The site on bacterial aspartate 1-decarboxylase posed a problem of mixed chemistry. Its strands and loops set acidic and hydroxyl-bearing side chains beside aromatic rings and aliphatic patches, so a binder had to cover the nonpolar surface while compensating the polar groups for the water they lost. The binder was a nanobody (VHH), and its residues, like the target's, are numbered sequentially along the chain shown. All structures and binding effects described here were computed, and none was measured.

Target sequence: MQEFMLKAKLHRATITHAELSYEGSLSIDQELMAAVGLREFERIHIYNINNGERFETYAIKAPGGSGTVGLNGAAARKGMVGDLIIIVSYCLVDAADLANYRPQIALLGSNNRIKEMIAG

Starting nanobody: QVKLEESGGGLVQAGGSLRLSCAASGRTSGIVFSGWFRQTPGKERELVAAIYSSGGTTHYADSVKGRFTISRDNAKSTVYLQMNSLKPEDTAVYYCAAWDLRSLLDYWGPGTQVTVSS

Structure prediction before any mutation:
Amino acid sequence: MQEFMLKAKLHRATITHAELSYEGSLSIDQELMAAVGLREFERIHIYNINNGERFETYAIKAPGGSGTVGLNGAAARKGMVGDLIIIVSYCLVDAADLANYRPQIALLGSNNRIKEMIAG
Amino acid sequence: QVKLEESGGGLVQAGGSLRLSCAASGRTSGIVFSGWFRQTPGKERELVAAIYSSGGTTHYADSVKGRFTISRDNAKSTVYLQMNSLKPEDTAVYYCAAWDLRSLLDYWGPGTQVTVSS
């Protein structure tokens, strides 16, 4: 039996760009992705704290250390620069592996820097 | 497809100022991030300042807040870093970088040395 579990979370990321005229995705600083185990093209869910929008897209890598978190394409209709968002991904975990299962969670602060890694 | 070239580095006394310029040539319409990184020997590059596309949002490293200002002149395709109240700790090679959302490629300049004497 598999359980649908939180895999990764970037909490309170600040949107740095919103560009409607590009292919749909969320651009994420690849150091942030690495810190929580997000992969390029992984399906992600976005919860906008400022406006309450919830949607799904996929992650693309932005340069490490850039602080980039960007709405691309149709996603640009779901928020604006300066909005705070929650970025999450989920995965299926075999019940036999749940005892040691831990999601990877980061709280972000100013400039989209990791403020704290949170033990799951 | 994009070429970046820094200028304005050099030697300056502590407390002094420099202005770095990063001129972009080629196809720049897809750039959504521009920024300055710096690197000292034996350390990884660190972001100094960033300016993001259409919103003009800026980010600064804590160590330079209040002293450095990033700006952009879109007509000249040039990003500037105004560095005031320089400290010996600001001595580094400064790199201009840009990221193009259309190609998904990042671009880097060759770097310019900034040396702050005490």

In the starting model, the binder's CDR1 loop lay against target His17, Glu19, Tyr22 and Ser66. CDR2 hydrogen-bonded to target Glu19 and the Ser66 backbone, while CDR3 covered a surface running from target Tyr22 to Pro63.

## Step 1: Val32 and Leu101

Isoleucine in place of Val32 in CDR1, together with valine in place of Leu101 in CDR3, was predicted to diminish binding greatly. Val32 had rested against target His17 and Glu19, and Leu101 against target Glu19, Tyr22 and Asn72. The variant could not be placed reliably on the target. Both substitutions kept the aliphatic character, which suggested that shape mattered, though neither could be blamed individually.

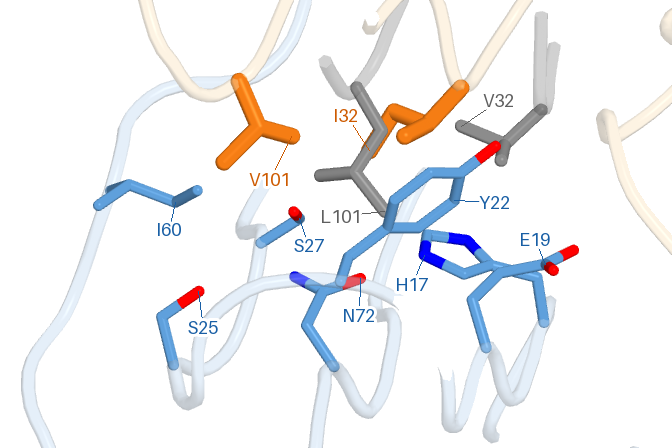
Isoleucine in place of Val32 and valine in place of Leu101, with old side chains gray, new ones orange, and target residues including His17, Glu19, Tyr22 and Asn72 blue. In every panel, a dashed line is a polar contact in that particular model; only those that persist from model to model count as bonds in the text.

## Step 2: Gly30

Isoleucine in place of Gly30 in CDR1 sharply diminished predicted binding. The glycine had only grazed target Tyr22, and no dependable bound arrangement emerged for the variant. A bulky, branched side chain may have crowded the loop or restricted its backbone.

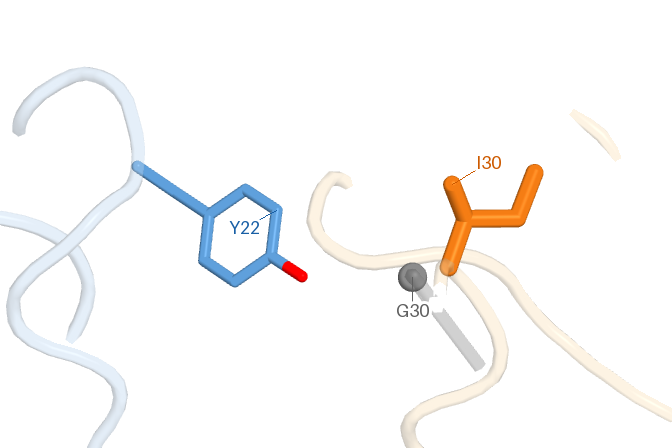
Isoleucine in place of Gly30, laid onto the earlier design's pose beside target Tyr22.

## Step 3: Tyr52

Tryptophan in place of Tyr52 in CDR2 was predicted to boost binding, and this variant became the best design so far. The tyrosine had lain against target Thr16 and Thr68 and hydrogen-bonded to the Ser66 backbone. Tryptophan covered both threonines, formed hydrogen bonds with them and reached target His17. Its broad ring, which carries a hydrogen-bond donor, plausibly suited residues that offer both methyl and hydroxyl groups.

Elsewhere, binder Ser54 gained a hydrogen bond to the target Ala18 backbone. Binder Ser29 lost its backbone hydrogen bond to target Tyr22, and binder Val32 lost contact with target His17.

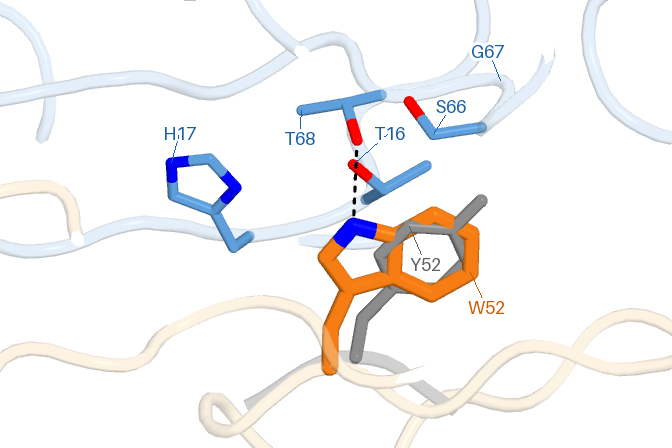
Tryptophan in place of Tyr52, with target Thr16, His17, Ser66 and Thr68.

## Step 4: Trp52

With leucine in place of Trp52, predicted binding diminished greatly. No trustworthy complex remained to show what became of the contacts with target Thr16, His17 and Thr68. Leucine lacks the flat ring and polar group shared by tyrosine and tryptophan, so hydrophobicity alone appeared insufficient.

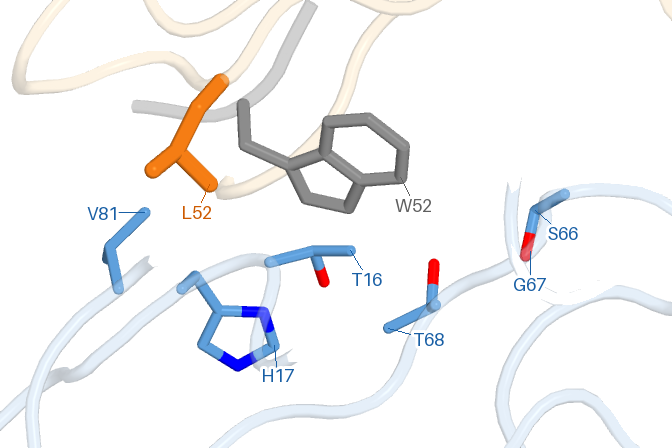
Leucine in place of Trp52, laid onto the earlier design's pose near target Thr16, His17 and Thr68.

## Step 5: Ser29

Asparagine in place of Ser29 in CDR1 left predicted binding essentially unchanged, and serine was retained. Each residue only brushed target Tyr22, as might be expected where one small polar side chain replaces another at the rim of an interface.

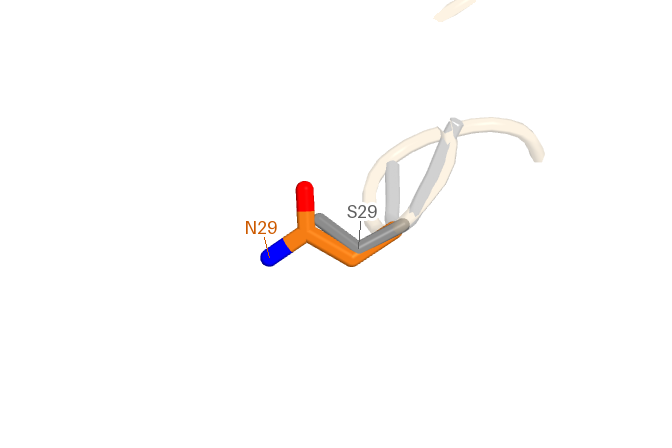
Asparagine in place of Ser29, with no target residue near enough to be drawn.

## Step 6: Asp106

Tryptophan in place of Asp106 in CDR3 was predicted to diminish binding severely. The ring settled against target Pro63, which the aspartate had scarcely reached. Binder Ser29 regained its backbone bond to target Tyr22 and binder Trp52 met target Gly67, but Phe37 in the binder's framework left target Gly65. These contacts did not readily explain so large a loss.

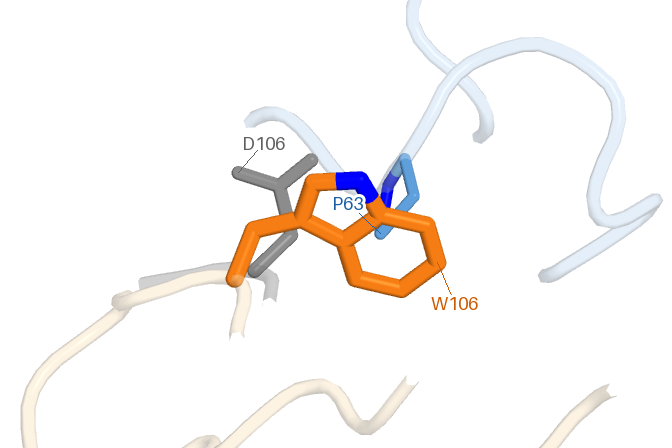
Tryptophan in place of Asp106, beside target Pro63.

## Step 7: Ser54 and Trp99

Threonine in place of Ser54 in CDR2, combined with tyrosine in place of Trp99 in CDR3, diminished predicted binding. Threonine kept the contact with target His17 and the hydrogen bond to Glu19, and reached Val81, but lost the bond to the Ala18 backbone. Tyrosine hydrogen-bonded to target Ser27 and the Lys61 backbone while giving up tryptophan's contact with Ile60. Binder Trp52 also lost its hydrogen bond to target Thr68. This step alone could not apportion the loss.

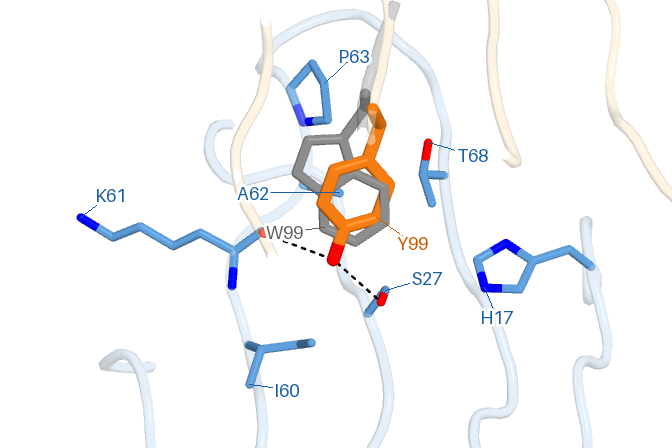
Tyrosine in place of Trp99, with target Ser27, Ile60, Lys61, Ala62 and Pro63.

## Step 8: Trp99

On its own, tyrosine in place of Trp99 was also predicted to diminish binding, so the threonine was not needed for a loss. Tyrosine again bonded to target Ser27 and the Lys61 backbone and let go of Ile60. Binder Leu104 and Asp106 closed onto target Ile60 and Pro63, respectively, while binder Trp52 lost its packing against target His17 and Thr68. The new hydrogen bonds apparently did not make up for the larger ring, perhaps because they merely replaced bonds to water.

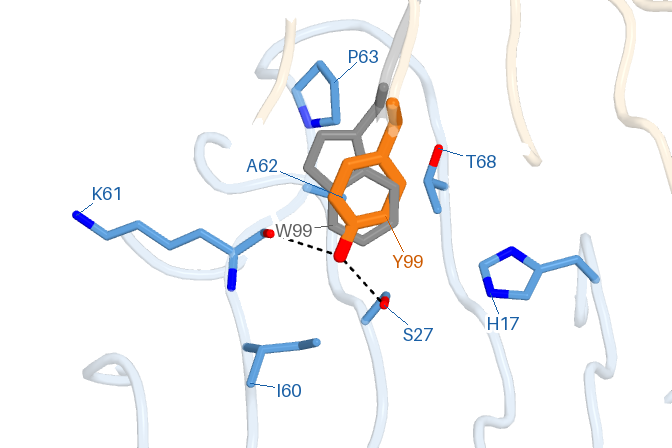
Tyrosine in place of Trp99, with target His17, Ser27, Ile60, Lys61 and Thr68.

## Step 9: Trp52 and Leu101

Glutamine in place of Trp52 and proline in place of Leu101 were together predicted to diminish binding greatly. The variant had no credible bound position. It lacked both the ring over target Thr16 and Thr68 and the leucine beside target Tyr22, and proline may also have distorted CDR3, but these effects could not be separated here.

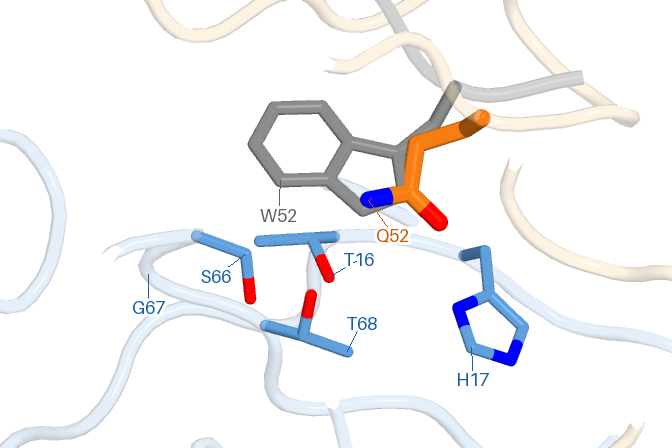
Glutamine in place of Trp52, with target Thr16, His17, Ser66 and Thr68.

## Step 10: Trp52 and Trp99

Tyrosine in place of Trp52, paired with phenylalanine in place of Trp99, strongly diminished predicted binding. The complex was too uncertain for contacts to be assigned. Tyrosine at 52 had supported a defined interface in the starting design, so suspicion fell on the smaller ring at 99, or on shrinking both rings at once.

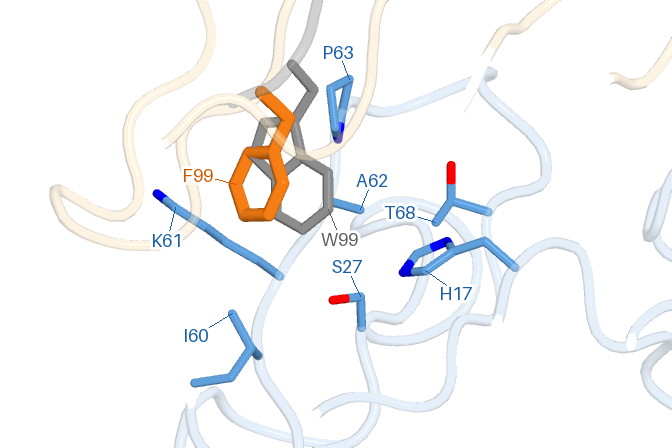
Phenylalanine in place of Trp99, with target Ser27, Ile60, Ala62 and Pro63.

## Step 11: Leu104

Glutamate in place of Leu104 in CDR3 was predicted to diminish binding by a wide margin. Leucine had made only glancing contact with target Ile60, whereas glutamate brought its negative charge close to target Glu40, making repulsion a likely cause. Binder Leu47 gained contact with target Ser66, but binder Phe37 left target Gly65 and binder Trp52 lost its hydrogen bond to target Thr16.

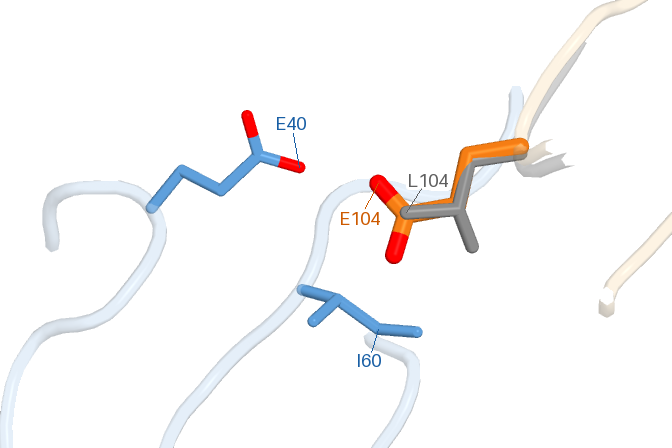
Glutamate in place of Leu104, with target Glu40 and Ile60.

## Step 12: Trp52

Glutamine in place of Trp52, now alone, greatly diminished predicted binding. As in step 9, no reliable complex emerged, even though Leu101 was intact. Glutamine can donate hydrogen bonds, so that ability without an aromatic face seemed inadequate for target Thr16 and Thr68.

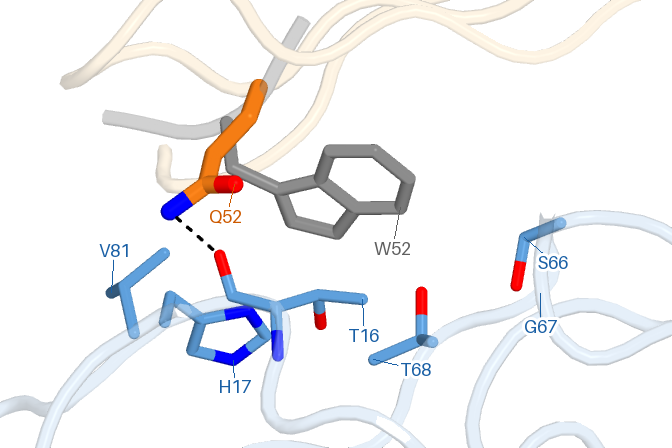
Glutamine in place of Trp52, with target Thr16, His17, Thr68 and Val81.

## Step 13: Leu104

Arginine in place of Leu104 was predicted to boost binding, and it joined Trp52 in the best design so far. Where leucine had hardly reached target Ile60, the longer arginine lay against both Ile60 and Phe41. Its positive charge may also have suited the neighborhood of target Glu40, in keeping with the glutamate result, although no salt bridge was identified.

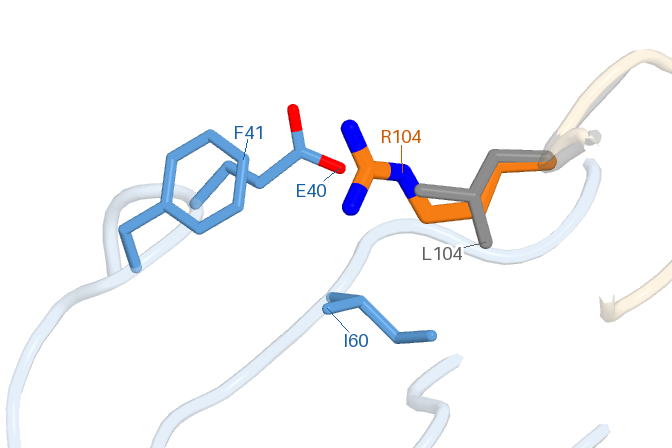
Arginine in place of Leu104, with target Glu40, Phe41 and Ile60.

## Step 14: Val32 and Thr57

With serine in place of Val32 and leucine in place of Thr57 in CDR2, predicted binding diminished steeply. Leucine made fuller contact with target Thr16 and Val81 than threonine had, but serine found no stable partner where valine had rested on target Glu19. Binder Ser53 lost its hydrogen bond to that glutamate, and binder Ser54 and Trp99 lost contact with target His17 and Ile60, respectively. Either substitution could have caused this wider loosening.

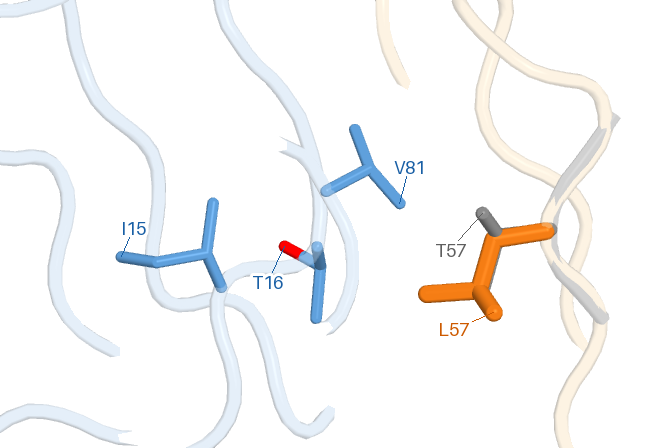
Leucine in place of Thr57, with target Ile15, Thr16 and Val81.

## Step 15: Gly30 and Asp106

Serine in place of Gly30 and glutamate in place of Asp106 were jointly predicted to boost binding, and both entered the best design so far. Marginal contacts became close ones, between binder Ser30 and target Tyr22 and between binder Glu106 and target Pro63. Neither substitution was tested alone. Compared with the earlier isoleucine and tryptophan at these positions, modest polar extensions seemed easier to accommodate.

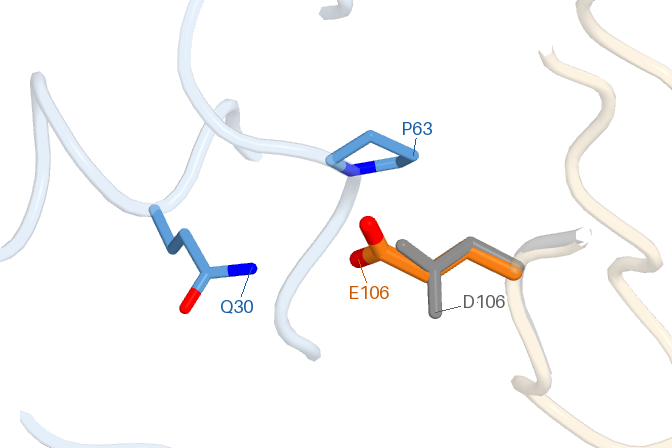
Glutamate in place of Asp106, with target Gln30 and Pro63.

## Step 16: Leu101

Serine in place of Leu101 was predicted to diminish binding greatly. Leucine had spanned target Glu19, Tyr22 and Asn72, whereas serine reached only Tyr22. Binder Val32 gained contact with that tyrosine, but binder Ser30, Thr57 and Trp99 lost their respective contacts with target Tyr22, Val81 and Ile60. Leucine's nonpolar bulk probably helped seat the surrounding loops.

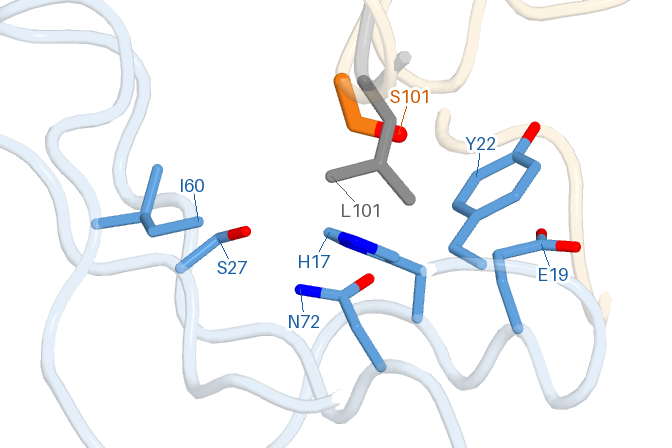
Serine in place of Leu101, with target Glu19, Tyr22, Ile60 and Asn72.

## The resulting design and its site

The best design overall came from step 15 and carried Ser30, Trp52, Arg104 and Glu106. It was predicted to bind far better than the starting nanobody, with a confidently modelled interface.

Final nanobody: QVKLEESGGGLVQAGGSLRLSCAASGRTSSIVFSGWFRQTPGKERELVAAIWSSGGTTHYADSVKGRFTISRDNAKSTVYLQMNSLKPEDTAVYYCAAWDLRSRLEYWGPGTQVTVSS

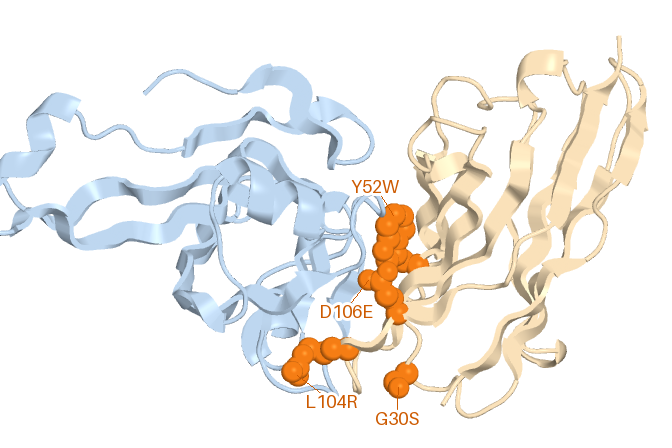
The whole final complex, with the target pale blue, the binder pale orange and the side chains that differ from the start shown as orange spheres.

The predictions favored an interface carried by large side chains at binder positions 52, 99 and 101: tryptophan over target Thr16, His17 and Thr68, another tryptophan across target Ser27, Ile60, Ala62 and Pro63, and leucine against target Glu19, Tyr22 and Asn72. Binder Val32 and the hydrogen-bonding Ser53 and Ser54 completed the surroundings of target Glu19, although none was varied alone. At the margins, the models preferred a long, positive side chain at binder position 104 and, as a pair, serine at 30 and glutamate at 106.

They disfavored nonaromatic residues at binder position 52, smaller side chains at 99 or 101, a negative charge near target Glu40, and bulky hydrophobic groups at binder positions 30 or 106. An added contact or hydrogen bond did not by itself signal stronger predicted binding, and had to be weighed against what the rest of the interface gave up.